Client: My target is a bacterial 3-beta-hydroxysteroid dehydrogenase: MRHHAVLTRAGIGGQAARVFDFTDKVVLITGGASGLGASCSARFIAAGATVVLTDIDEPRGRALVGKLGGRARFMVHDVSDEARWSAVVAAIQAELGRLDVLVNSAGIGIMGTIEDTSLEDFRRVHAVNVEGVFLGCKAALPLLRRSARETGDASIINLSSVAGLRGAAKLAAYCASKGAVRLLSKSIALHCAERGDAVRCNSLHPSYIDTPMVHAMIEAAPDPARARKILERVSPAGRLGRPEEVAEVVLFLASPAASFLNGVELPIDGGTTAR

My starting design is a 67-residue minibinder: MKRKKFLVFTANDAFWLGWMSGEGMRFLKKLYEDNKDSKDPDEKLDAEIAKYFIDVIQDARKDFLEQ

Modelled complex:
């Protein structure tokens, strides 16, 4: 044992302690080419995972894999397509042999009240946000279960929203879909617990996150710094959340540190739903 | 016949636009009305910014949202 090395390395200096270690873990992230999914992809790679990110946006997905390096993979994937889900999981099993974490981040939104929203648009939102999550959990669970028998832990994280906890009049289809994800997550969590599987399932509920769209809107405003402060008044914290902050909670929920969290609905909202 | 389509966004972006169309619009309109005639340069700027956001939300034009 090298006594000297211990004394010189003991968390001194600016090196961040690794909060989470996903070395040798395989992570599947839907909607992984943009937004919160891309932040999760980057963060899991930085934590040592092998990441399969999927998206309908093939150019953006392949560009991101090129940036993230050799532990990243991309597959084109419409999450509402059941046969495609089977193919994605089969490819992961054949190439990587395991799946430890499923992040269902793919989702869309359409603005509309109950009177403005067509049945077609309502169904389209649900096909992606609800059926996509359902199909993913169903298709991936056998491989997650097998992997969990080896390691003692596997995790499903479903991206919902604060709109899956509280209503918004102009988001009828979206709220319905995100509420469905919240309760579906609890059903899957209980199923796995009753089977004695070491697979956990939790939903995550972000609020006002500073995405590229929001950033672009702010930067185009008269006086972007003041415009940002105006928008920041929506949050009790007096600021917007960062995509990286959402990704950190996803890693936490996926980690052994969250081993007794199952079927929870976890807000990342700067206090928005506390009031 | 094509129905008027809302912009399709990532889930978190859709949440933002939904808020800005409802509670946010009410907040922005009040901020504008309270400050549009102010002689304080900072309050007048707040009204100008509020109007900018109101216009962006009300103008669903593709050009802005795709930049």
């Amino acid at each position: 044992m090298r006594h000297h090395a211990v004394l010189t390395r003991a968390g001194i200096g600016g090196q961040a302690a690794r909060v989470f270690d996903f070395t040798d873990k395989v992570v599947l992230i839907t909607g992984g080419a943009s937004g919160l999914g891309a932040s999760c992809s980057a963060r899991f790679i930085a934590a040592g995972a092998t990441v399969v990110l999927t998206d309908i946006d093939e150019p953006r997905g392949r560009a991101l894999v090129g940036k993230l390096g050799g532990r990243a993979r991309f597959m084109v994937h419409d999450v509402s397509d059941e046969a495609r889900w089977s193919a994605v999981v089969a490819a992961i099993q054949a190439e990587l042999g395991r799946l430890d974490v499923l992040v269902n981040s793919a989702g869309i939104g359409i603005m509309g009240t109950i009177e403005d929203t067509s049945l077609e648009d309502f169904r389209r939102v649900h096909a992606v946000n609800v059926e996509g999550v359902f199909l993913g959990c169903k298709a991936a669970l056998p491989l997650l279960r097998r992997s969990a028998r080896e390691t003692g832990d596997a995790s499903i994280i479903n991206l919902s929203s604060v709109a899956g906890l509280r209503g918004a009049a102009k988001l009828a289809a979206y709220c319905a879909s995100k509420g469905a994800v919240r309760l579906l997550s609890k059903s899957i969590a209980l199923h796995c617990a009753e089977r004695g599987d070491a697979v956990r399932c939790n939903s995550l509920h972000p609020s006002y996150i500073d995405t590229p769209m929001v950033h672009a809107m702010i930067e185009a405003a008269p006086d972007p710094a003041r415009a940002r402060k105006i928008l920041e008044r929506v949050s009790p914290a007096g600021r917007l959340g960062r995509p990286e902050e959402v990704a950190e909670v996803v890693l936490f929920l996926a980690s052994p540190a969250a081993s007794f969290l199952n079927g929870v609905e976890l807000p990342i909202d700067g206090g928005t739903t506390a009031r | 016949m094509k129905r008027k389509k809302f912009l399709v966004f990532t889930a978190n972006d859709a949440f933002w636009l939904g808020w800005m169309s409802g509670e946010g619009m009410r907040f922005l309109k009040k901020l504008y009305e309270d400050n549009k005639d102010s002689k304080d340069p900072d309050e007048k700027l707040d009204a100008e910014i509020a109007k900018y956001f109101i216009d962006v939300i009300q103008d669903a034009r593709k050009d802005f949202l795709e930049q």

Where do they meet?

Consultant: The binder's opening loop and first helix lie along target residues 107–112, Tyr174 and 207–217. Its second helix covers the target stretch from Met217 to Leu231. All structures and outcomes here are computed, so they are plausible but unconfirmed by measurement.

Client: Call the best design so far the parent. What does the first trial, F15E with D42E, do?

Consultant: Predicted binding is essentially unchanged, so neither swap is kept. In helix 1, binder Phe15 rests against target Val162, Ser207 and Tyr208, whereas Glu15 hydrogen-bonds to target Ser161 and Tyr174. In helix 2, Glu42 turns a contact with target Arg226 into a salt bridge. However, binder Asn12 loses its hydrogen bond to target Ser207, so gains and losses may cancel.

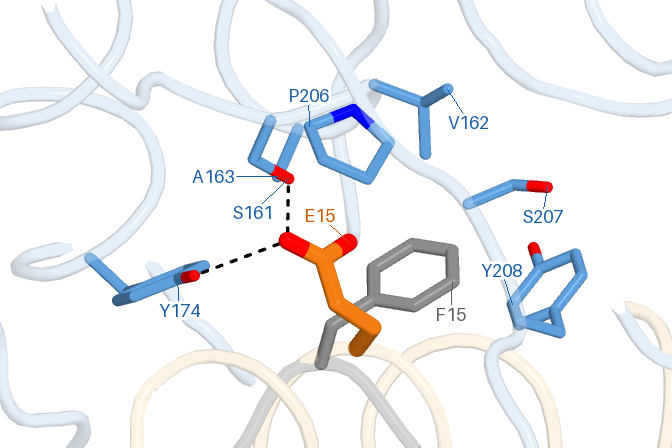
F15E near target Ser161, Tyr174 and Tyr208, with the old side chain gray, the new one orange and target residues blue. In every panel, a dashed line is a polar contact in that particular model; the text goes by what most predictions agree on, which may be fewer bonds.

Client: What about S21M in helix 1?

Consultant: It ranks about the same, and the parent stays. Methionine keeps serine's contact with target Lys170 and also reaches target Met111, but the extra hydrophobic contact brings no evident benefit.

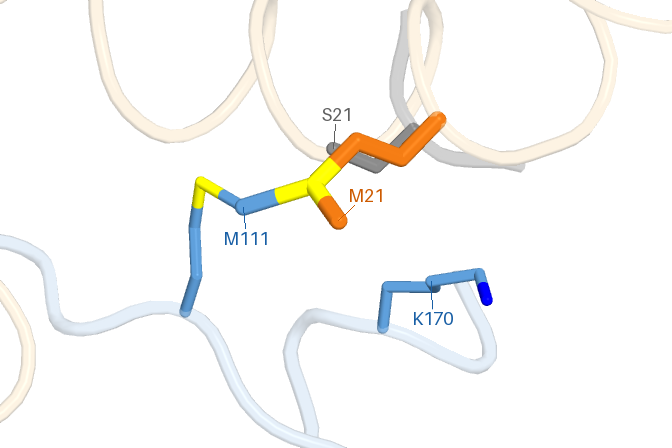
S21M beside target Met111 and Lys170.

Client: And F15Y with L17V?

Consultant: Predicted affinity holds level, so both are set aside. Binder Tyr15 retains the ring's contacts, reaches target Ala163 and hydrogen-bonds to target Tyr208. The shorter Val17 still touches target Met111 and Met213. These conservative swaps seem to preserve the existing fit.

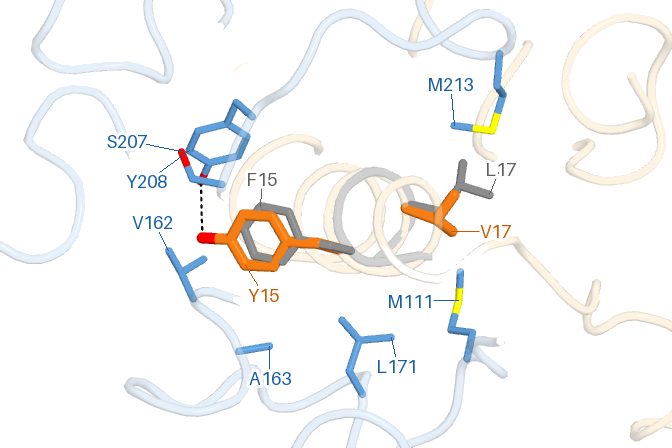
F15Y and L17V among target Met111, Ala163, Tyr208 and Met213.

Client: How does F15A with W19E fare?

Consultant: The pair ranks worse and is dropped. The binder gives up two aromatic rings that lie against target Tyr208 in the parent, with Trp19 also touching target Val234. Lost packing is a reasonable guess, but the variant cannot be placed reliably enough to describe its contacts.

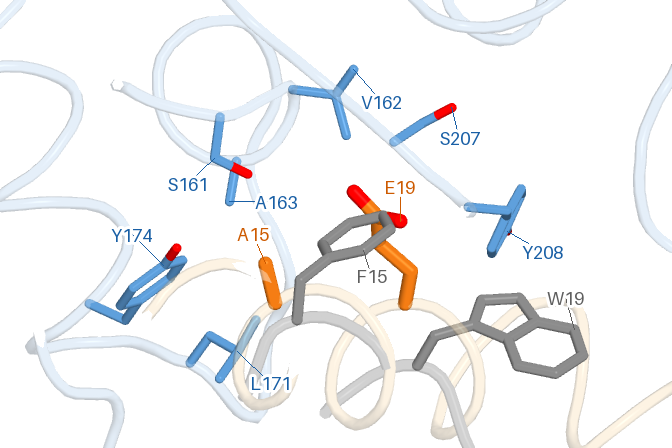
F15A and W19E with target Val162, Ser207 and Tyr208.

Client: What happens with N12E and A60T, one in each helix?

Consultant: Predicted affinity increases, and this becomes the parent. Binder Asn12 hydrogen-bonds to the backbone of target Ser207. Glu12 instead lies against target Leu36 and bonds to its backbone, where an amide NH would suit a carboxylate. Binder position 60 has no consistent target contact before or after, which points toward Glu12, although the trial doesn't separate the swaps.

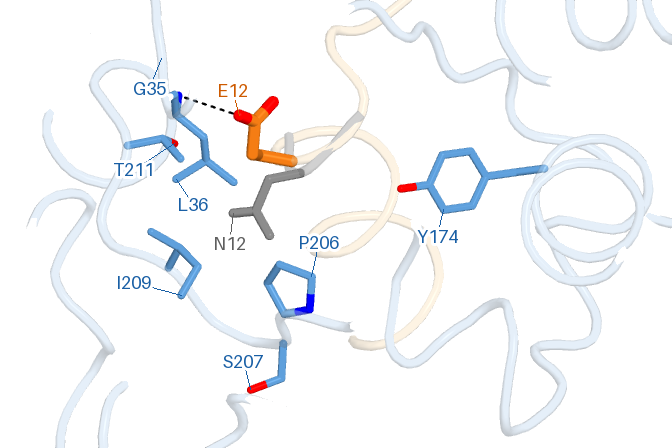
N12E near target Leu36, Ser207 and Thr211.

Client: And F15E alone on this parent?

Consultant: It is expected to enhance affinity and is carried forward. Binder Glu15 trades most of the ring's nonpolar contacts for hydrogen bonds to target Ser161 and Ser207, suggesting that this hydroxyl-rich pocket can satisfy a carboxylate. The same swap makes no difference alongside D42E on the starting design, so its value appears to depend on context, perhaps on the binder's residue 12.

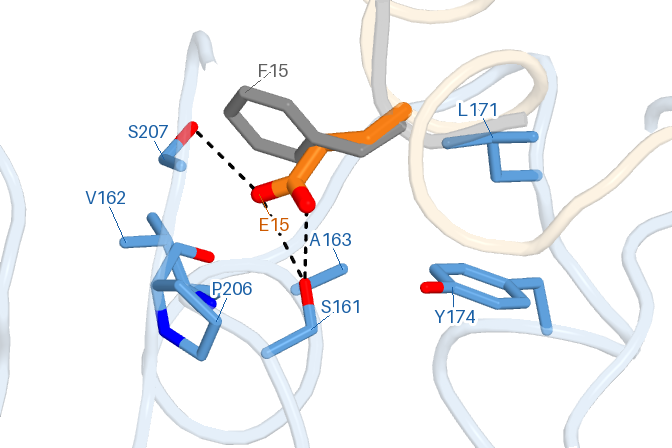
F15E beside target Ser161, Val162 and Ser207.

Client: What do A14V and R61E do together?

Consultant: Predicted binding is improved, making this the new parent. In helix 1, Val14 keeps alanine's contact with target Gly109 and adds target Ile110. In helix 2, Arg61 holds a positive charge near target Lys170, while Glu61 forms a salt bridge with it and touches target Met111. Both closer packing and the replacement of repulsion with attraction could contribute. The binder's loop also rearranges, bringing its Phe6 against target Ala216, Met217 and Ala220.

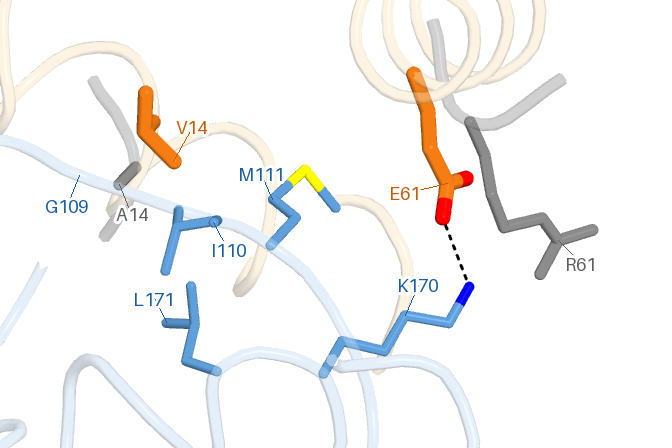
A14V and R61E with target Gly109, Ile110, Met111 and Lys170.

Client: How about A11F with Y52L?

Consultant: Predicted affinity decreases sharply, so the parent stands. In helix 2, Tyr52 hydrogen-bonds to the backbone of target Met217 and lies across target Ala220, Ala221 and Pro222. Leucine has no hydroxyl and reaches only Ala221. Binder Phe11 exchanges alanine's contact with target Ile108 for Leu36, Gly107 and Tyr174. Losing the tyrosine is a likely cost, though the bulky new ring may share the blame.

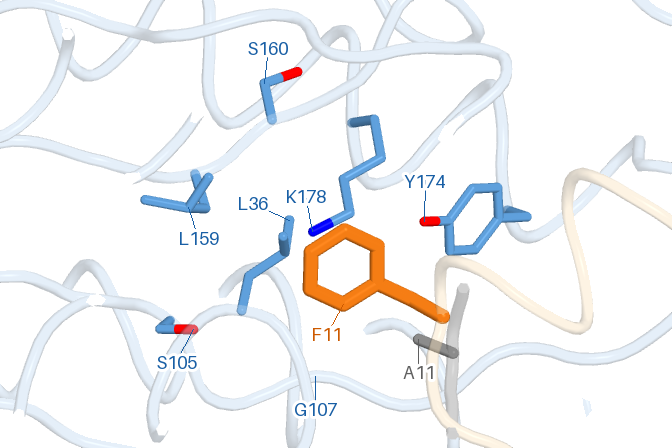
A11F among target Leu36, Gly107 and Tyr174.

Client: And M20Y with E61Q?

Consultant: This trial ranks worse and isn't kept. In helix 1, Met20 touches target Leu231. Tyr20 adds a hydrogen bond to that residue's backbone and reaches target Tyr208 and Val234. Neutral binder Gln61 stays against target Met111 but loses the salt bridge. That loss may outweigh the gains, or the tyrosine may fit less comfortably than its contacts suggest.

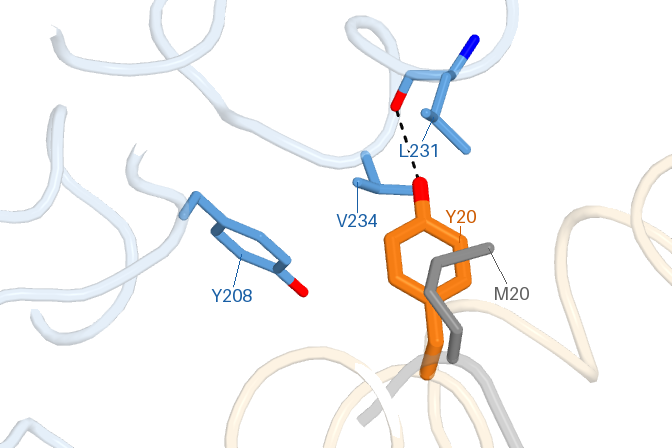
M20Y near target Tyr208, Leu231 and Val234.

Client: What comes of D13T with G24M, both in helix 1?

Consultant: They are expected to reduce affinity greatly and are discarded. Binder Thr13 still touches target Met213 but lacks aspartate's hydrogen bond to target Thr211. Binder Met24 reaches target Leu231 and Val234, whereas glycine makes no lasting contact. The missing bond, the added bulk or both could be responsible.

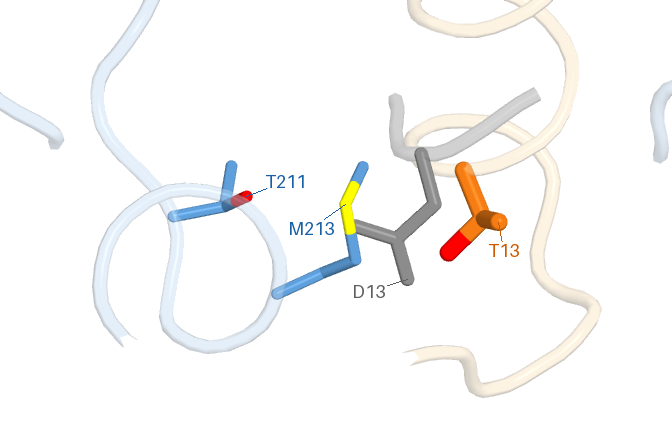
D13T beside target Thr211 and Met213.

Client: What about L31I in helix 1 with I49T in helix 2?

Consultant: Predicted binding is much reduced, and neither is retained. Binder Leu31 and Ile49 both rest on target Ile230. In the variant, Ile31 only grazes it, while the smaller, more polar Thr49 loses target Pro222, and the binder shifts position. The swaps probably loosen a shared hydrophobic patch.

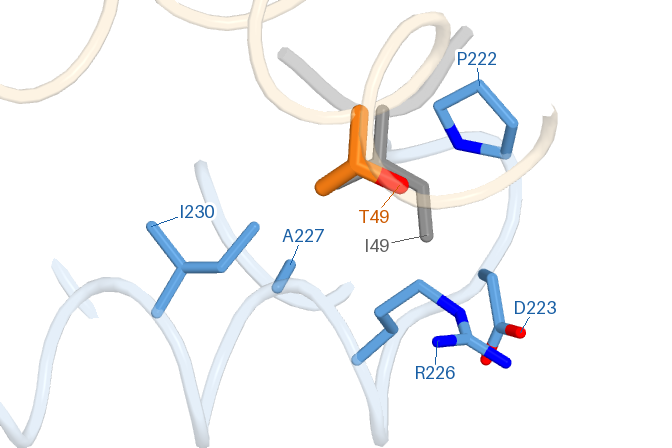
I49T among target Pro222, Arg226, Ala227 and Ile230.

Client: How does E15R with E61Q compare?

Consultant: It ranks far worse, leaving the parent in place. The parent's Glu15 now hydrogen-bonds to target Ser161 and Tyr174. Arginine keeps the first bond but exchanges the second for the backbone of target Pro206. Binder Gln61 loses its hold on target Lys170 and Met111, and the binder moves. A long, positive side chain may suit the pocket poorly, but the lost salt bridge clouds that reading.

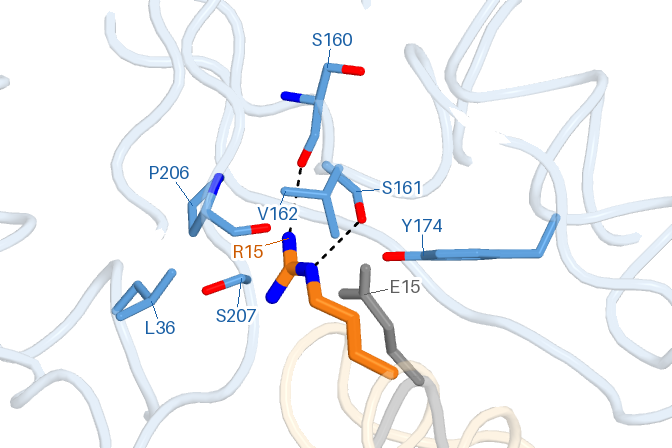
E15R near target Ser161, Tyr174 and Pro206.

Client: What does A11L in helix 1 do?

Consultant: Predicted binding is about unchanged, so the parent keeps its alanine. Binder Leu11 still touches target Ile108 and adds target Tyr174, while binder Phe6 leaves target Ala216, Met217 and Ala220, possibly offsetting the gain. Position 11 seems to tolerate moderate bulk without profiting from it.

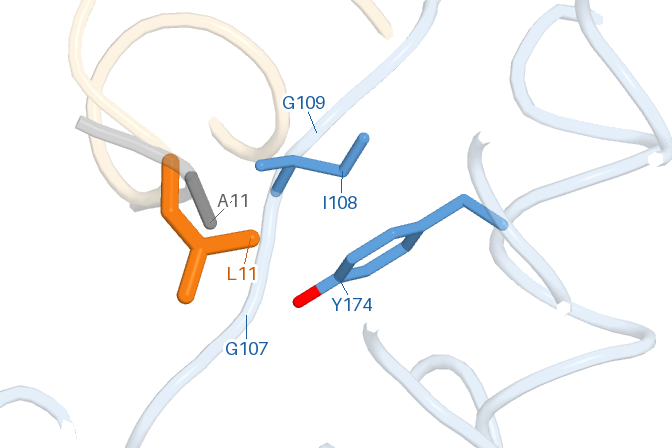
A11L beside target Ile108 and Tyr174.

Client: And E15R with F64L?

Consultant: Predicted affinity decreases steeply, so the parent remains. Binder Arg15 bonds to the backbones of target Ser160 and Pro206 in place of glutamate's partners. In helix 2, Leu64 touches target Met111 as phenylalanine does. Both trials containing Arg15 rank far worse, making it the likelier cause, though it is not isolated in either.

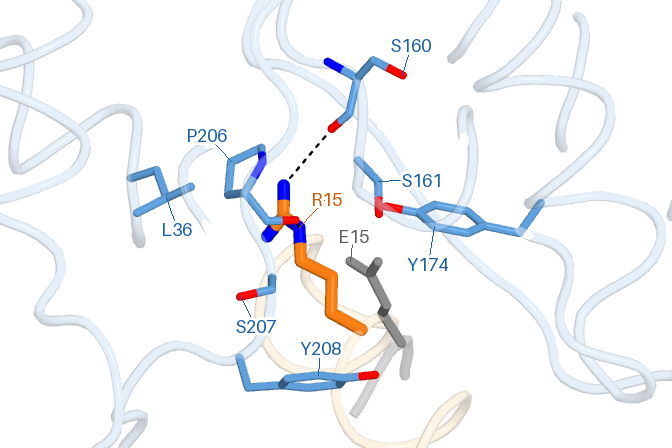
E15R near target Ser160, Pro206 and Ser207.

Client: How do Y52M and V56Y in helix 2 fare?

Consultant: They are expected to reduce affinity substantially and are dropped. Binder Met52 still touches target Ala220 and Ala221 but loses target Pro222 and the hydrogen bond to target Met217. Binder Tyr56 gains no new partner, resting on Met217 just as valine does. Together with the Y52L trial, this suggests that Tyr52 matters, although each replacement comes with another swap.

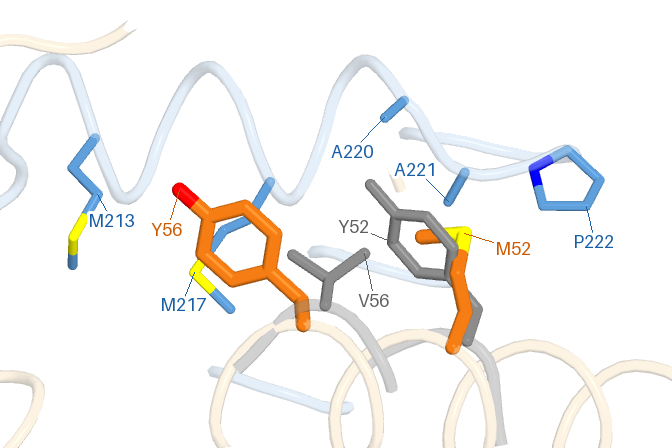
Y52M and V56Y with target Met217, Ala220, Ala221 and Pro222.

Client: Which design is best overall?

Consultant: The one carrying N12E, A14V, F15E, A60T and R61E, which ranks far better than the start and has a confidently predicted interface: MKRKKFLVFTAEDVEWLGWMSGEGMRFLKKLYEDNKDSKDPDEKLDAEIAKYFIDVIQDTEKDFLEQ

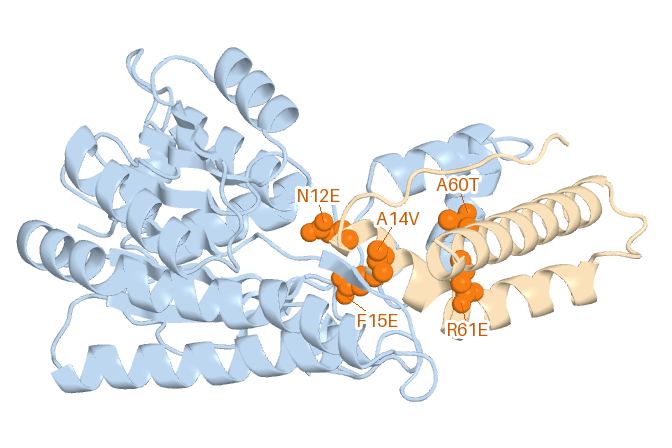
The whole final complex, with the target pale blue, the binder pale orange and side chains that differ from the start as orange spheres.

Client: So what does this target want from a binder?

Consultant: The predictions favor acidic side chains facing its polar groups: binder Glu12 by target Leu36, Asp13 bonded to target Thr211, Glu15 bonded to target Ser161 and Tyr174, and Glu61 paired with target Lys170. Of these, only Glu15 shows its benefit as a single swap.

They also favor nonpolar packing around those anchors: binder Val14 on target Ile110, Trp19 on target Tyr208, and Leu31 and Ile49 on target Ile230. Binder Tyr52 offers both a ring and a hydroxyl to the target stretch from Met217 to Pro222. Binder Trp16 and Phe53 cover target Met217 and Leu231, though neither is varied.

The predictions argue against arginine at binder position 15 and, on the evidence of paired swaps, against removing the acids at 13 and 61, making 49 polar or replacing Tyr52. Extra hydrophobic bulk, such as leucine at 11 or methionine at 21, adds contacts without raising predicted affinity.